# Recognition of a DUF1499 protein by a helical minibinder

The target, a DUF1499 domain-containing protein from Verrucomicrobiota: MSQTLEPCPNSPNCVSSQSRDPSHQIQPVRFSIASEKAWNTWKELIQAQRNLVTFDADRFHLKATFATPIFRFKDQVTCLLDQESRIIHVRSASNLGYWDLGVNRRRIEHLRSAFDQEIKIQHAH

The starting minibinder, of 87 residues: SEDELVERFLRALQAVNAASGELIEAEARGDEEARRRLARKFARRHRELRRAGEELLRAVPARPGENESDPDTRFLRIMEEYLERQQ

A model of the two together, with the target as the first chain:
Amino acid sequence: MSQTLEPCPNSPNCVSSQSRDPSHQIQPVRFSIASEKAWNTWKELIQAQRNLVTFDADRFHLKATFATPIFRFKDQVTCLLDQESRIIHVRSASNLGYWDLGVNRRRIEHLRSAFDQEIKIQHAH
Amino acid sequence: SEDELVERFLRALQAVNAASGELIEAEARGDEEARRRLARKFARRHRELRRAGEELLRAVPARPGENESDPDTRFLRIMEEYLERQQ
């Protein structure tokens, strides 16, 4: 089982929480709750997204494809659950093109923010 | 007009994205002569895109709360508003 996401190519249409290059770097999804609950919440948030085209996930891996109306390319989100560190690593990248106007970064930042809010709501119960 | 500037920017963006694909293919097949030629083409398209973007940002001011050091957010907002107007 791979513990790492594919590296980003040398183009601005890819972000990854495992990249050491600041131009590609984003924050991972961090959590302190049970990993299974965090993973299920993350999967549900992705599955609720309006532009989702495909979704496939198992216990530790997730792959989703999104369409963006402005562009003729698709964006692929891949995620890995790290139970020991309580982190979900994420990568979002366009399959073609060069510049995505920051759509891949914005998608992950929005999803992470939604995850943090959802976990806070669930915690208050 | 603002719409004409947006349309010019979109065409330039599409041209850069297409040139990038051509360059990647030349690199993958090891065609060094094509790679050098396509690298120059990509650089030209990138400069044209940068100019079109600068013109667009001069015409469409930042909104309150937008980070001036993050032009991607401004471009995306402008594009989304343009698409809404076309409907």
């Amino acid at each position: 089982m791979s513990q790492t996401l594919e590296p980003c190519p040398n183009s601005p249409n890819c972000v990854s929480s495992q990249s050491r290059d600041p131009s590609h770097q984003i924050q991972p999804v961090r959590f302190s709750i049970a990993s299974e609950k965090a993973w299920n919440t993350w999967k549900e948030l992705i599955q609720a997204q309006r532009n989702l085209v495909t979704f496939d996930a198992d216990r530790f891996h997730l792959k989703a494809t999104f369409a963006t109306p402005i562009f003729r390319f698709k964006d692929q989100v891949t995620c890995l659950l790290d139970q020991e560190s309580r982190i979900i690593h994420v990568r979002s990248a366009s399959n073609l093109g060069y510049w995505d106007l920051g759509v891949n970064r914005r998608r992950i930042e929005h999803l992470r923010s939604a995850f943090d809010q959802e976990i806070k709501i669930q915690h208050a119960h | 007009s603002e719409d004409e500037l947006v349309e010019r920017f979109l065409r330039a963006l599409q041209a850069v994205n297409a040139a990038s694909g051509e360059l990647i293919e030349a690199e993958a097949r090891g065609d060094e002569e094509a790679r050098r030629r396509l690298a120059r083409k990509f650089a030209r398209r990138h400069r044209e895109l940068r100019r079109a973007g600068e013109e667009l940002l001069r015409a469409v001011p930042a909104r309150p709360g937008e980070n001036e050091s993050d032009p991607d957010t401004r471009f995306l907002r402008i594009m989304e508003e343009y698409l809404e107007r076309q409907q």

The site is built mostly from target loops. One stretch runs from P69 to F73 and displays I70, F71 and R72. Another carries G97, Y98, W99, L101 and G102, and leads into a helix bearing V103 and R106. Much of this surface is aromatic or aliphatic.

In the starting binder, helix 1 lays F9 and L13 against target W99 and L101, while its N17 hydrogen-bonds to the backbone of target Y98 and W99. Helix 2 brings F42 to target Y98 and L49 to target W99. Helix 3 extends from D72, hydrogen-bonded to target W99, to M79 and L83 at target I70.

All structures and changes in binding described here are predicted, not measured. Each candidate is made from the best design so far, called the template, and compared with it.

## The I70 loop and its neighbors

Q14F+L83W is predicted to be favorable for binding. Binder Q14 has no lasting partner, whereas F14 lies against target R72. On helix 3, W83 keeps the leucine's contact with target I70 and extends to P69. Binder L10 and Y82 also come to touch target I70, and binder M79 meets target F71. Broad aromatic faces plausibly cover this loop better, although the comparison cannot divide the credit. Both mutations enter the template.

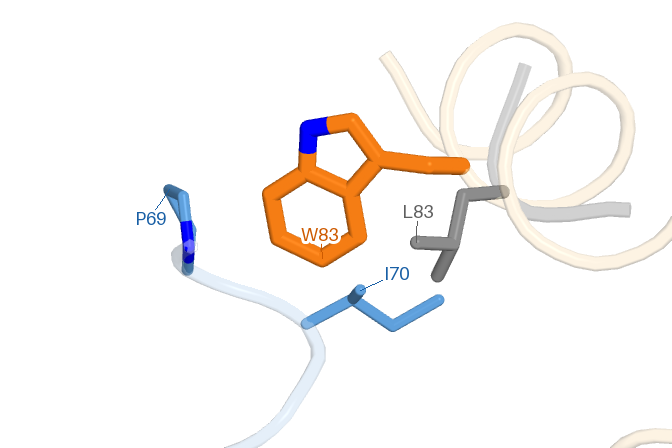
L83W beside target P69 and I70, with the old side chain in gray, the new one in orange and target residues in blue. Dashes in these pictures mark polar contacts in a single prediction; only those that persist from model to model count as bonds in the text.

In modelled binding, the F14M+D72L variant greatly underperforms the template. Binder F14 had rested against target R72, and binder D72 against target L101, but the variant cannot be placed reliably on the target. Losing the ring, the carboxylate or both could be responsible, and neither mutation is kept.

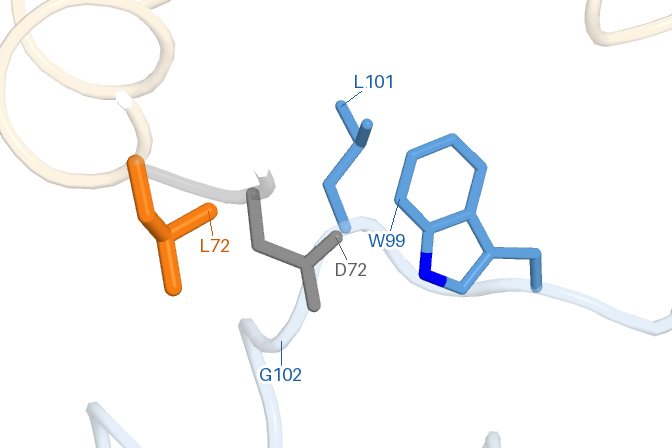
D72L with target W99, L101 and G102.

## Around target W99 and L101

The L13G variant is expected to bind far more weakly than the template. Binder L13 touches target W99 in the template, and with glycine no dependable complex emerges. Removing the side chain probably leaves a hydrophobic gap and may also loosen helix 1. Leucine stays.

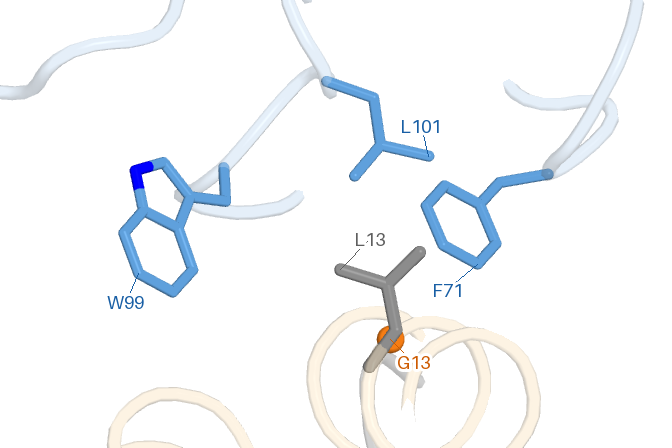
L13G with target F71, W99 and L101.

F9H is computed to be strongly unfavorable for binding. Binder F9 lies against target W99 and L101, while the histidine variant has no well-defined binding mode. Histidine retains a flat ring but is smaller and more polar, which likely suits these nonpolar partners poorly. The template keeps F9.

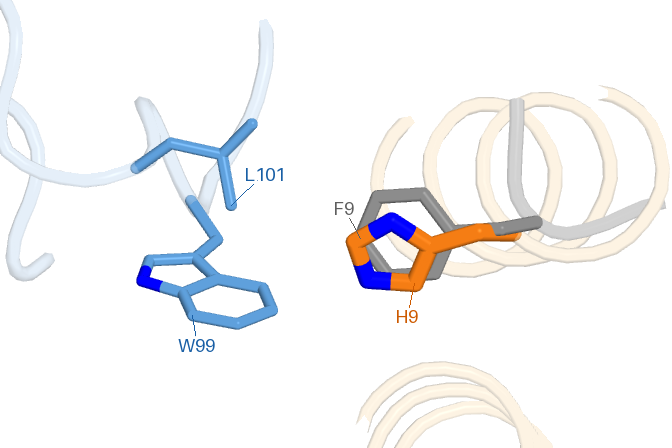
F9H next to target W99 and L101.

The L49S variant's predicted binding outperforms that of the template. Leucine and serine both touch target W99 from helix 2. The difference appears at binder D72, whose hydrogen bond to that tryptophan, present at the start but absent from the current template, returns. A smaller neighbor may give the indole room to settle toward the carboxylate. L49S is carried forward.

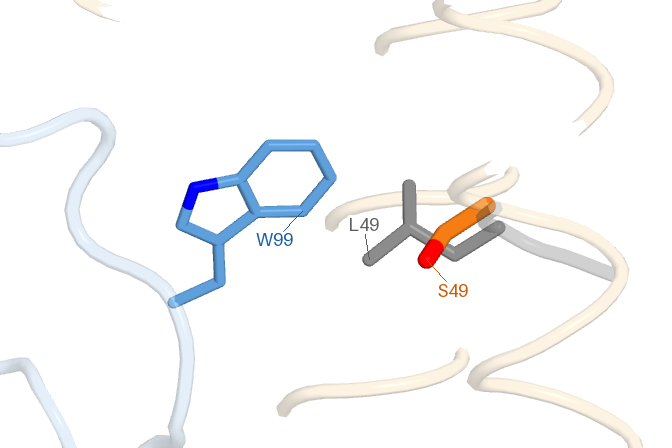
L49S beside target W99.

Much weaker binding than the template's is expected of F75V. Binder F75 spans target W99 and L101, but valine reaches only L101. Binder L13 also loses target L101 and binder D72 loses target G102, although binder F14 gains target F71. The short, branched side chain seems unable to fill the space left by the ring, and the mutation is dropped.

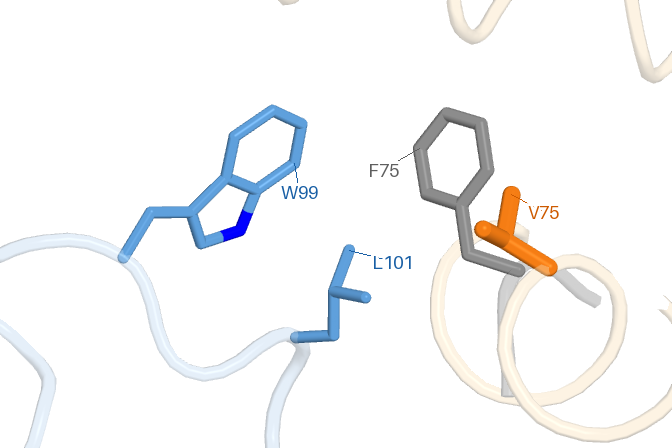
F75V with target W99 and L101.

## The flanks at Y98, R106 and I70

S20W is favorable for predicted binding. Binder S20 only grazes target G97 and Y98. Tryptophan rests against both and also reaches N10 and S11 on another target loop. The gain probably comes from a large ring bridging a gap that serine leaves open. The template now carries Q14F+S20W+L49S+L83W.

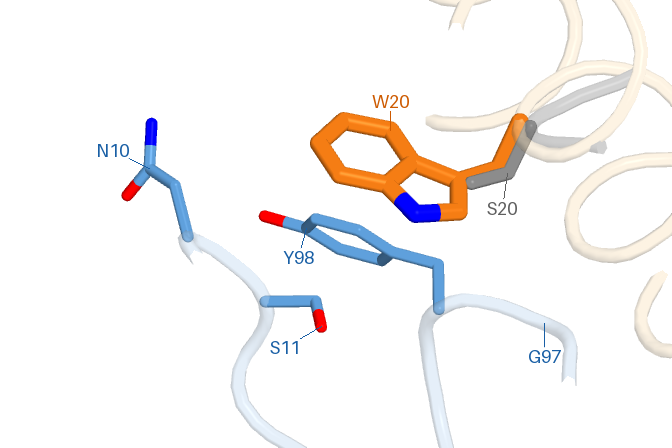
S20W among target N10, S11, G97 and Y98.

The L13V+L76A variant falls far short of the template in computed binding. Binder V13 retains target F71 and W99 but loses L101. Binder L76 had met target F71, L101, V103 and R106, whereas alanine merely brushes L101 and R106. Binder F14 shifts from target R72 to F71, and binder M79 gains target L101. Both mutations thin the packing around that leucine, so this candidate alone cannot assign the loss. Neither is kept.

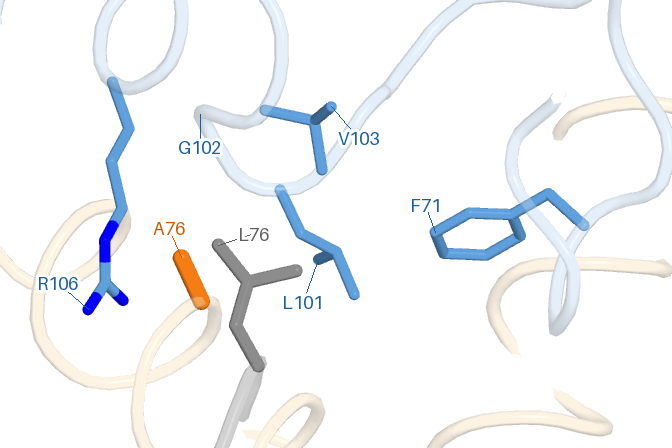
L76A with target F71, L101, G102, V103 and R106.

The Y82I variant is predicted to bind much more weakly than the template. Binder Y82 leans on target I70, while isoleucine finds no consistent partner. Hydrophobicity alone appears insufficient here, perhaps because the contact needs the reach of the ring. Tyrosine is retained.

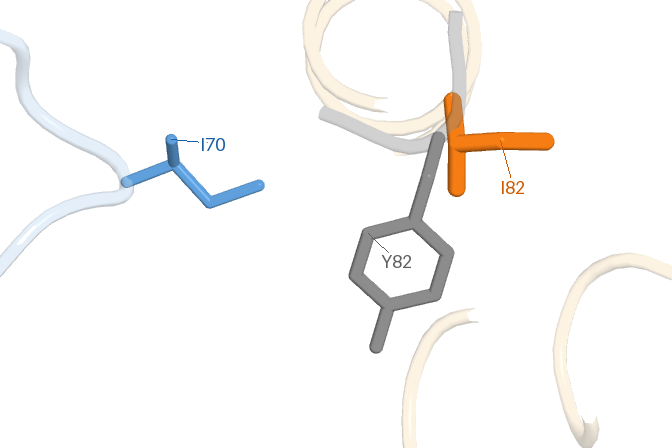
Y82I near target I70.

F14R+F42W is modelled as highly unfavorable for binding. Binder R14 still lies against target R72 and adds a hydrogen bond to the backbone of target I70, but it brings positive charges close together. Binder W42 meets target Y98 as the phenylalanine did, while binder W20 loses target G97 and binder S49 loses target W99. Charge repulsion and crowding by the larger ring are both plausible causes. The template is unchanged.

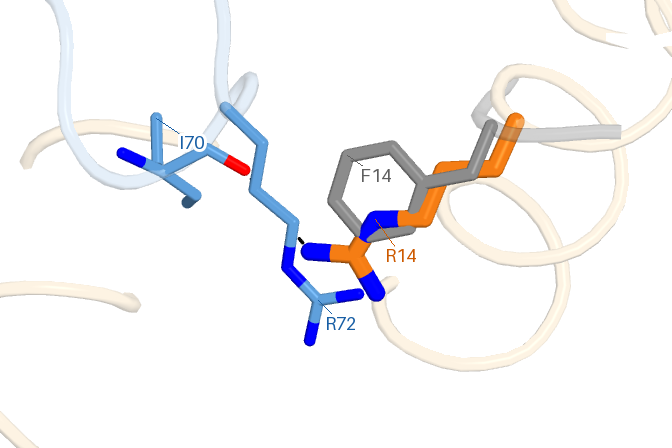
F14R with target I70 and R72.

## Along the target helix

The T73G variant's predicted binding parallels that of the template. Binder T73 makes no sustained contact, and glycine only skims target R106. The threonine side chain apparently contributes little to recognition, but removing it brings no advantage, so T73 remains.

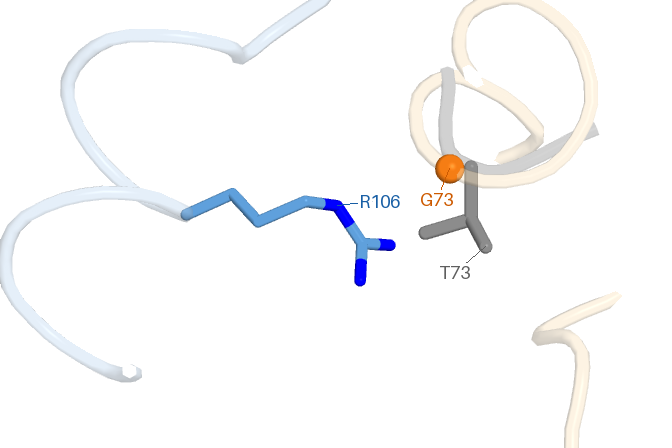
T73G near target R106.

The L76F variant is expected to bind on par with the template. Phenylalanine preserves the leucine's contacts with target F71, V103 and R106 but gives up L101, and binder D72 parts from target G102. There seems to be room for a larger hydrophobic group, though no reward for it. The template keeps L76.

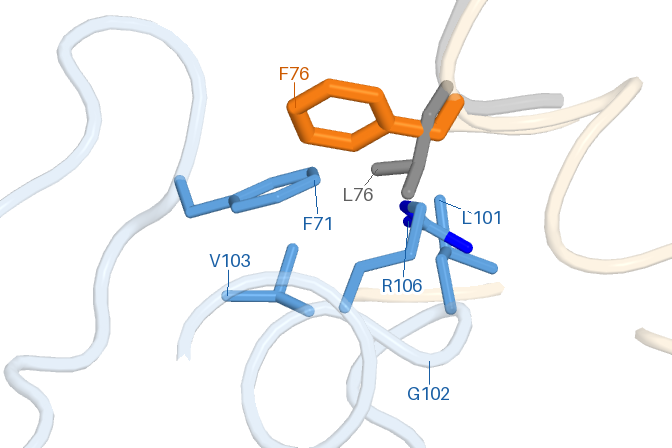
L76F among target F71, L101, G102, V103 and R106.

## The hydrophobic surface from P69 to L101

The reversion W83L is predicted to be unfavorable for binding. Leucine holds target I70 but no longer reaches P69. Contacts also lapse between binder L10 and target I70, binder F14 and target R72, and binder L76 and target F71. This candidate isolates a contribution from W83, which may help seat the whole loop against the binder. Tryptophan stays.

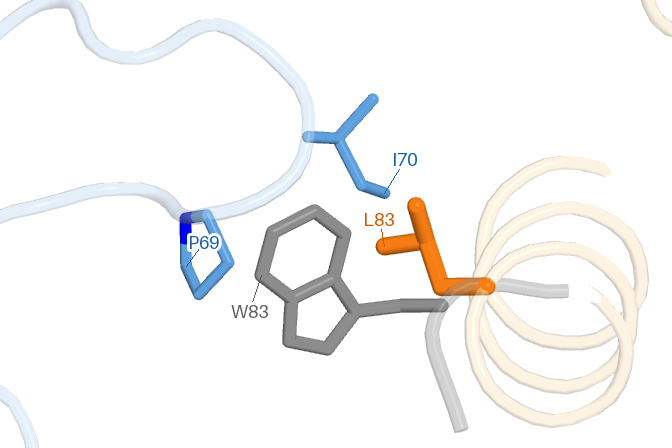
W83L beside target P69 and I70.

In computed binding, the S49F variant underperforms the template. Phenylalanine touches target W99 as serine does, yet binder F9 and F75 lose their contact with that tryptophan, and binder D72 loses its hydrogen bond to it. Since serine also fares better than leucine, bulk at this position probably displaces the indole from its other partners. S49 is retained.

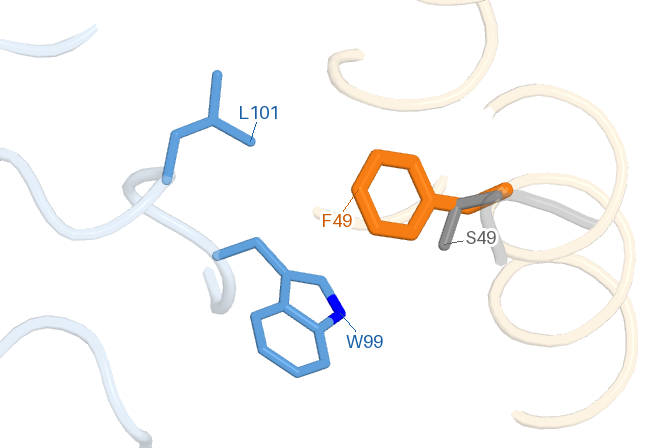
S49F with target W99 and L101.

Far weaker binding than the template's is predicted for L13E. Binder L13 nestles among target F71, W99 and L101, and the glutamate variant yields no trustworthy bound arrangement. Burying a carboxylate among these side chains would likely cost its hydration with no opposite charge to compensate. The mutation is discarded.

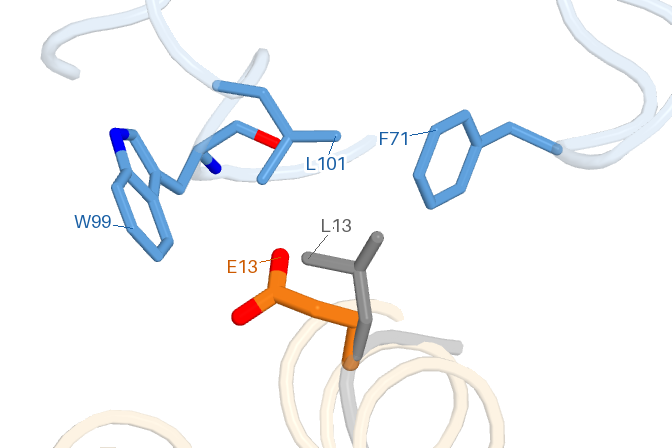
L13E among target F71, W99 and L101.

L76A alone is roughly neutral for predicted binding. The leucine's contacts with target F71, L101, V103 and R106 dwindle to glancing ones with L101 and R106, so the contacts do not explain the tolerance. The result suggests that the large loss with L13V+L76A depends on L13V, either by itself or in combination. With nothing gained, the template keeps L76.

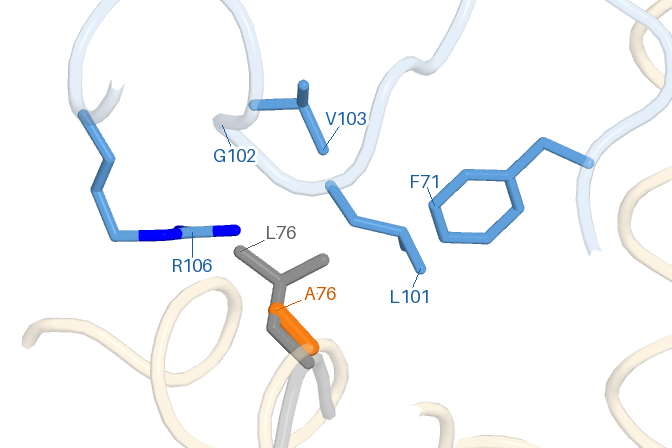
L76A beside target F71, L101, G102, V103 and R106.

## The aromatic pair Y98 and W99

The W20Y variant about matches the template in modelled binding. Tyrosine maintains the contacts with target S11, G97 and Y98 and lets go of N10. That outer contact therefore seems dispensable, with either ring large enough to cover the rest. W20 remains in the template.

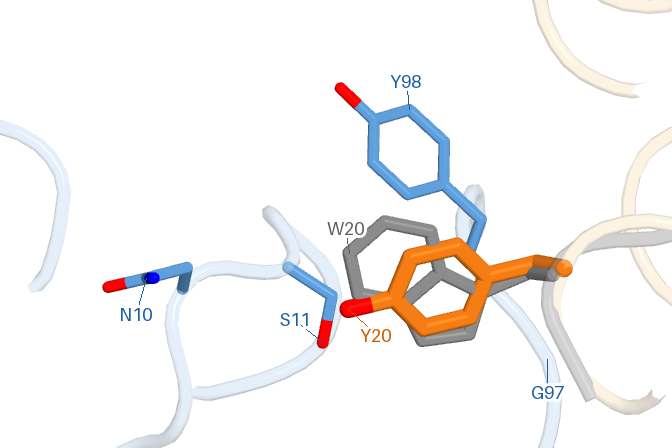
W20Y with target N10, S11, G97 and Y98.

The F42I variant is expected to show much weaker binding than the template. Binder F42 sits against target Y98, and with isoleucine the binder's placement becomes uncertain. A branched aliphatic group may be a poor substitute for ring-to-ring contact, or may disturb the binder's own helix packing. Phenylalanine is kept.

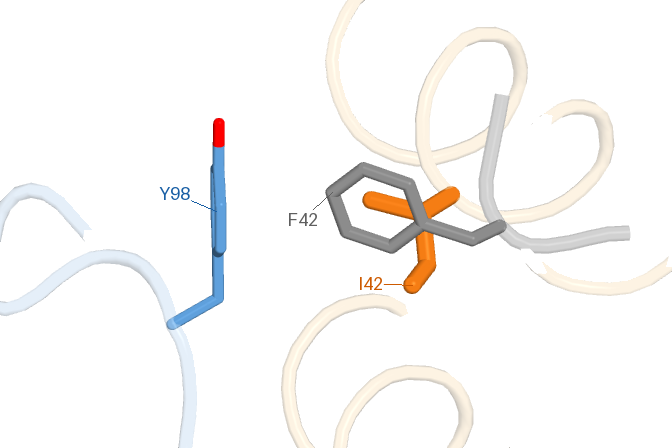
F42I beside target Y98.

L13Y is computed to be unfavorable for binding. Tyrosine preserves the contacts with target F71, W99 and L101 and adds a hydrogen bond to the W99 backbone, but its neighbors rearrange. Binder F9 loses target L101 while binder M79 gains it, binder S49 loses target W99, and binder D72 trades target G102 for packing against W99. The larger ring probably crowds the cluster, at a smaller cost than glycine or glutamate imposes. Leucine stays.

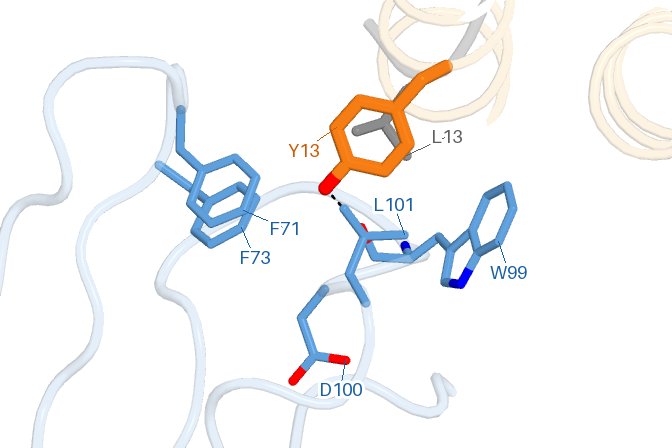
L13Y among target F71, F73, W99, D100 and L101.

## The interface as a whole

The best design of the series carries Q14F+S20W+L49S+L83W. It is predicted to bind far better than the starting design, and its interface is modelled with confidence.

Its sequence: SEDELVERFLRALFAVNAAWGELIEAEARGDEEARRRLARKFARRHRESRRAGEELLRAVPARPGENESDPDTRFLRIMEEYWERQQ

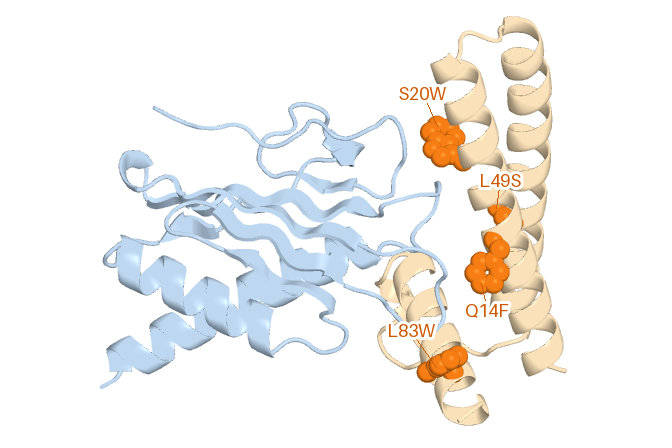
The whole final complex, with the target in pale blue, the binder in pale orange and the side chains that differ from the start as orange spheres.

The predictions favor a closely fitted hydrophobic cluster around target W99 and L101, with phenylalanine at binder positions 9 and 75 and leucine at 13. Beside it they prefer a small residue, serine, at binder position 49, where it accompanies the hydrogen bond from binder D72 to target W99. Binder N17 hydrogen-bonds to the target backbone, but neither its contribution nor that of binder D72 is tested in isolation.

Around this center, the predictions favor aromatic side chains. Target Y98 is served by binder F42 and by tryptophan or tyrosine at position 20, and target I70 by binder Y82 and W83. Binder F14 lies against target R72, though it is never varied alone. Toward the target helix the demands are looser, with binder position 73 accepting glycine and position 76 alanine or phenylalanine.

The changes to avoid, on these predictions, are those that put a cavity, a charge or a more polar ring into the central cluster, add bulk at binder positions 13 or 49, or replace the rings at 42, 75, 82 or 83 with shorter aliphatic groups. A positive charge facing target R72 is also suspect. The modelled interface rewards large rings where they reach uncovered loop surface, and side chains around target W99 that fit without crowding their neighbors.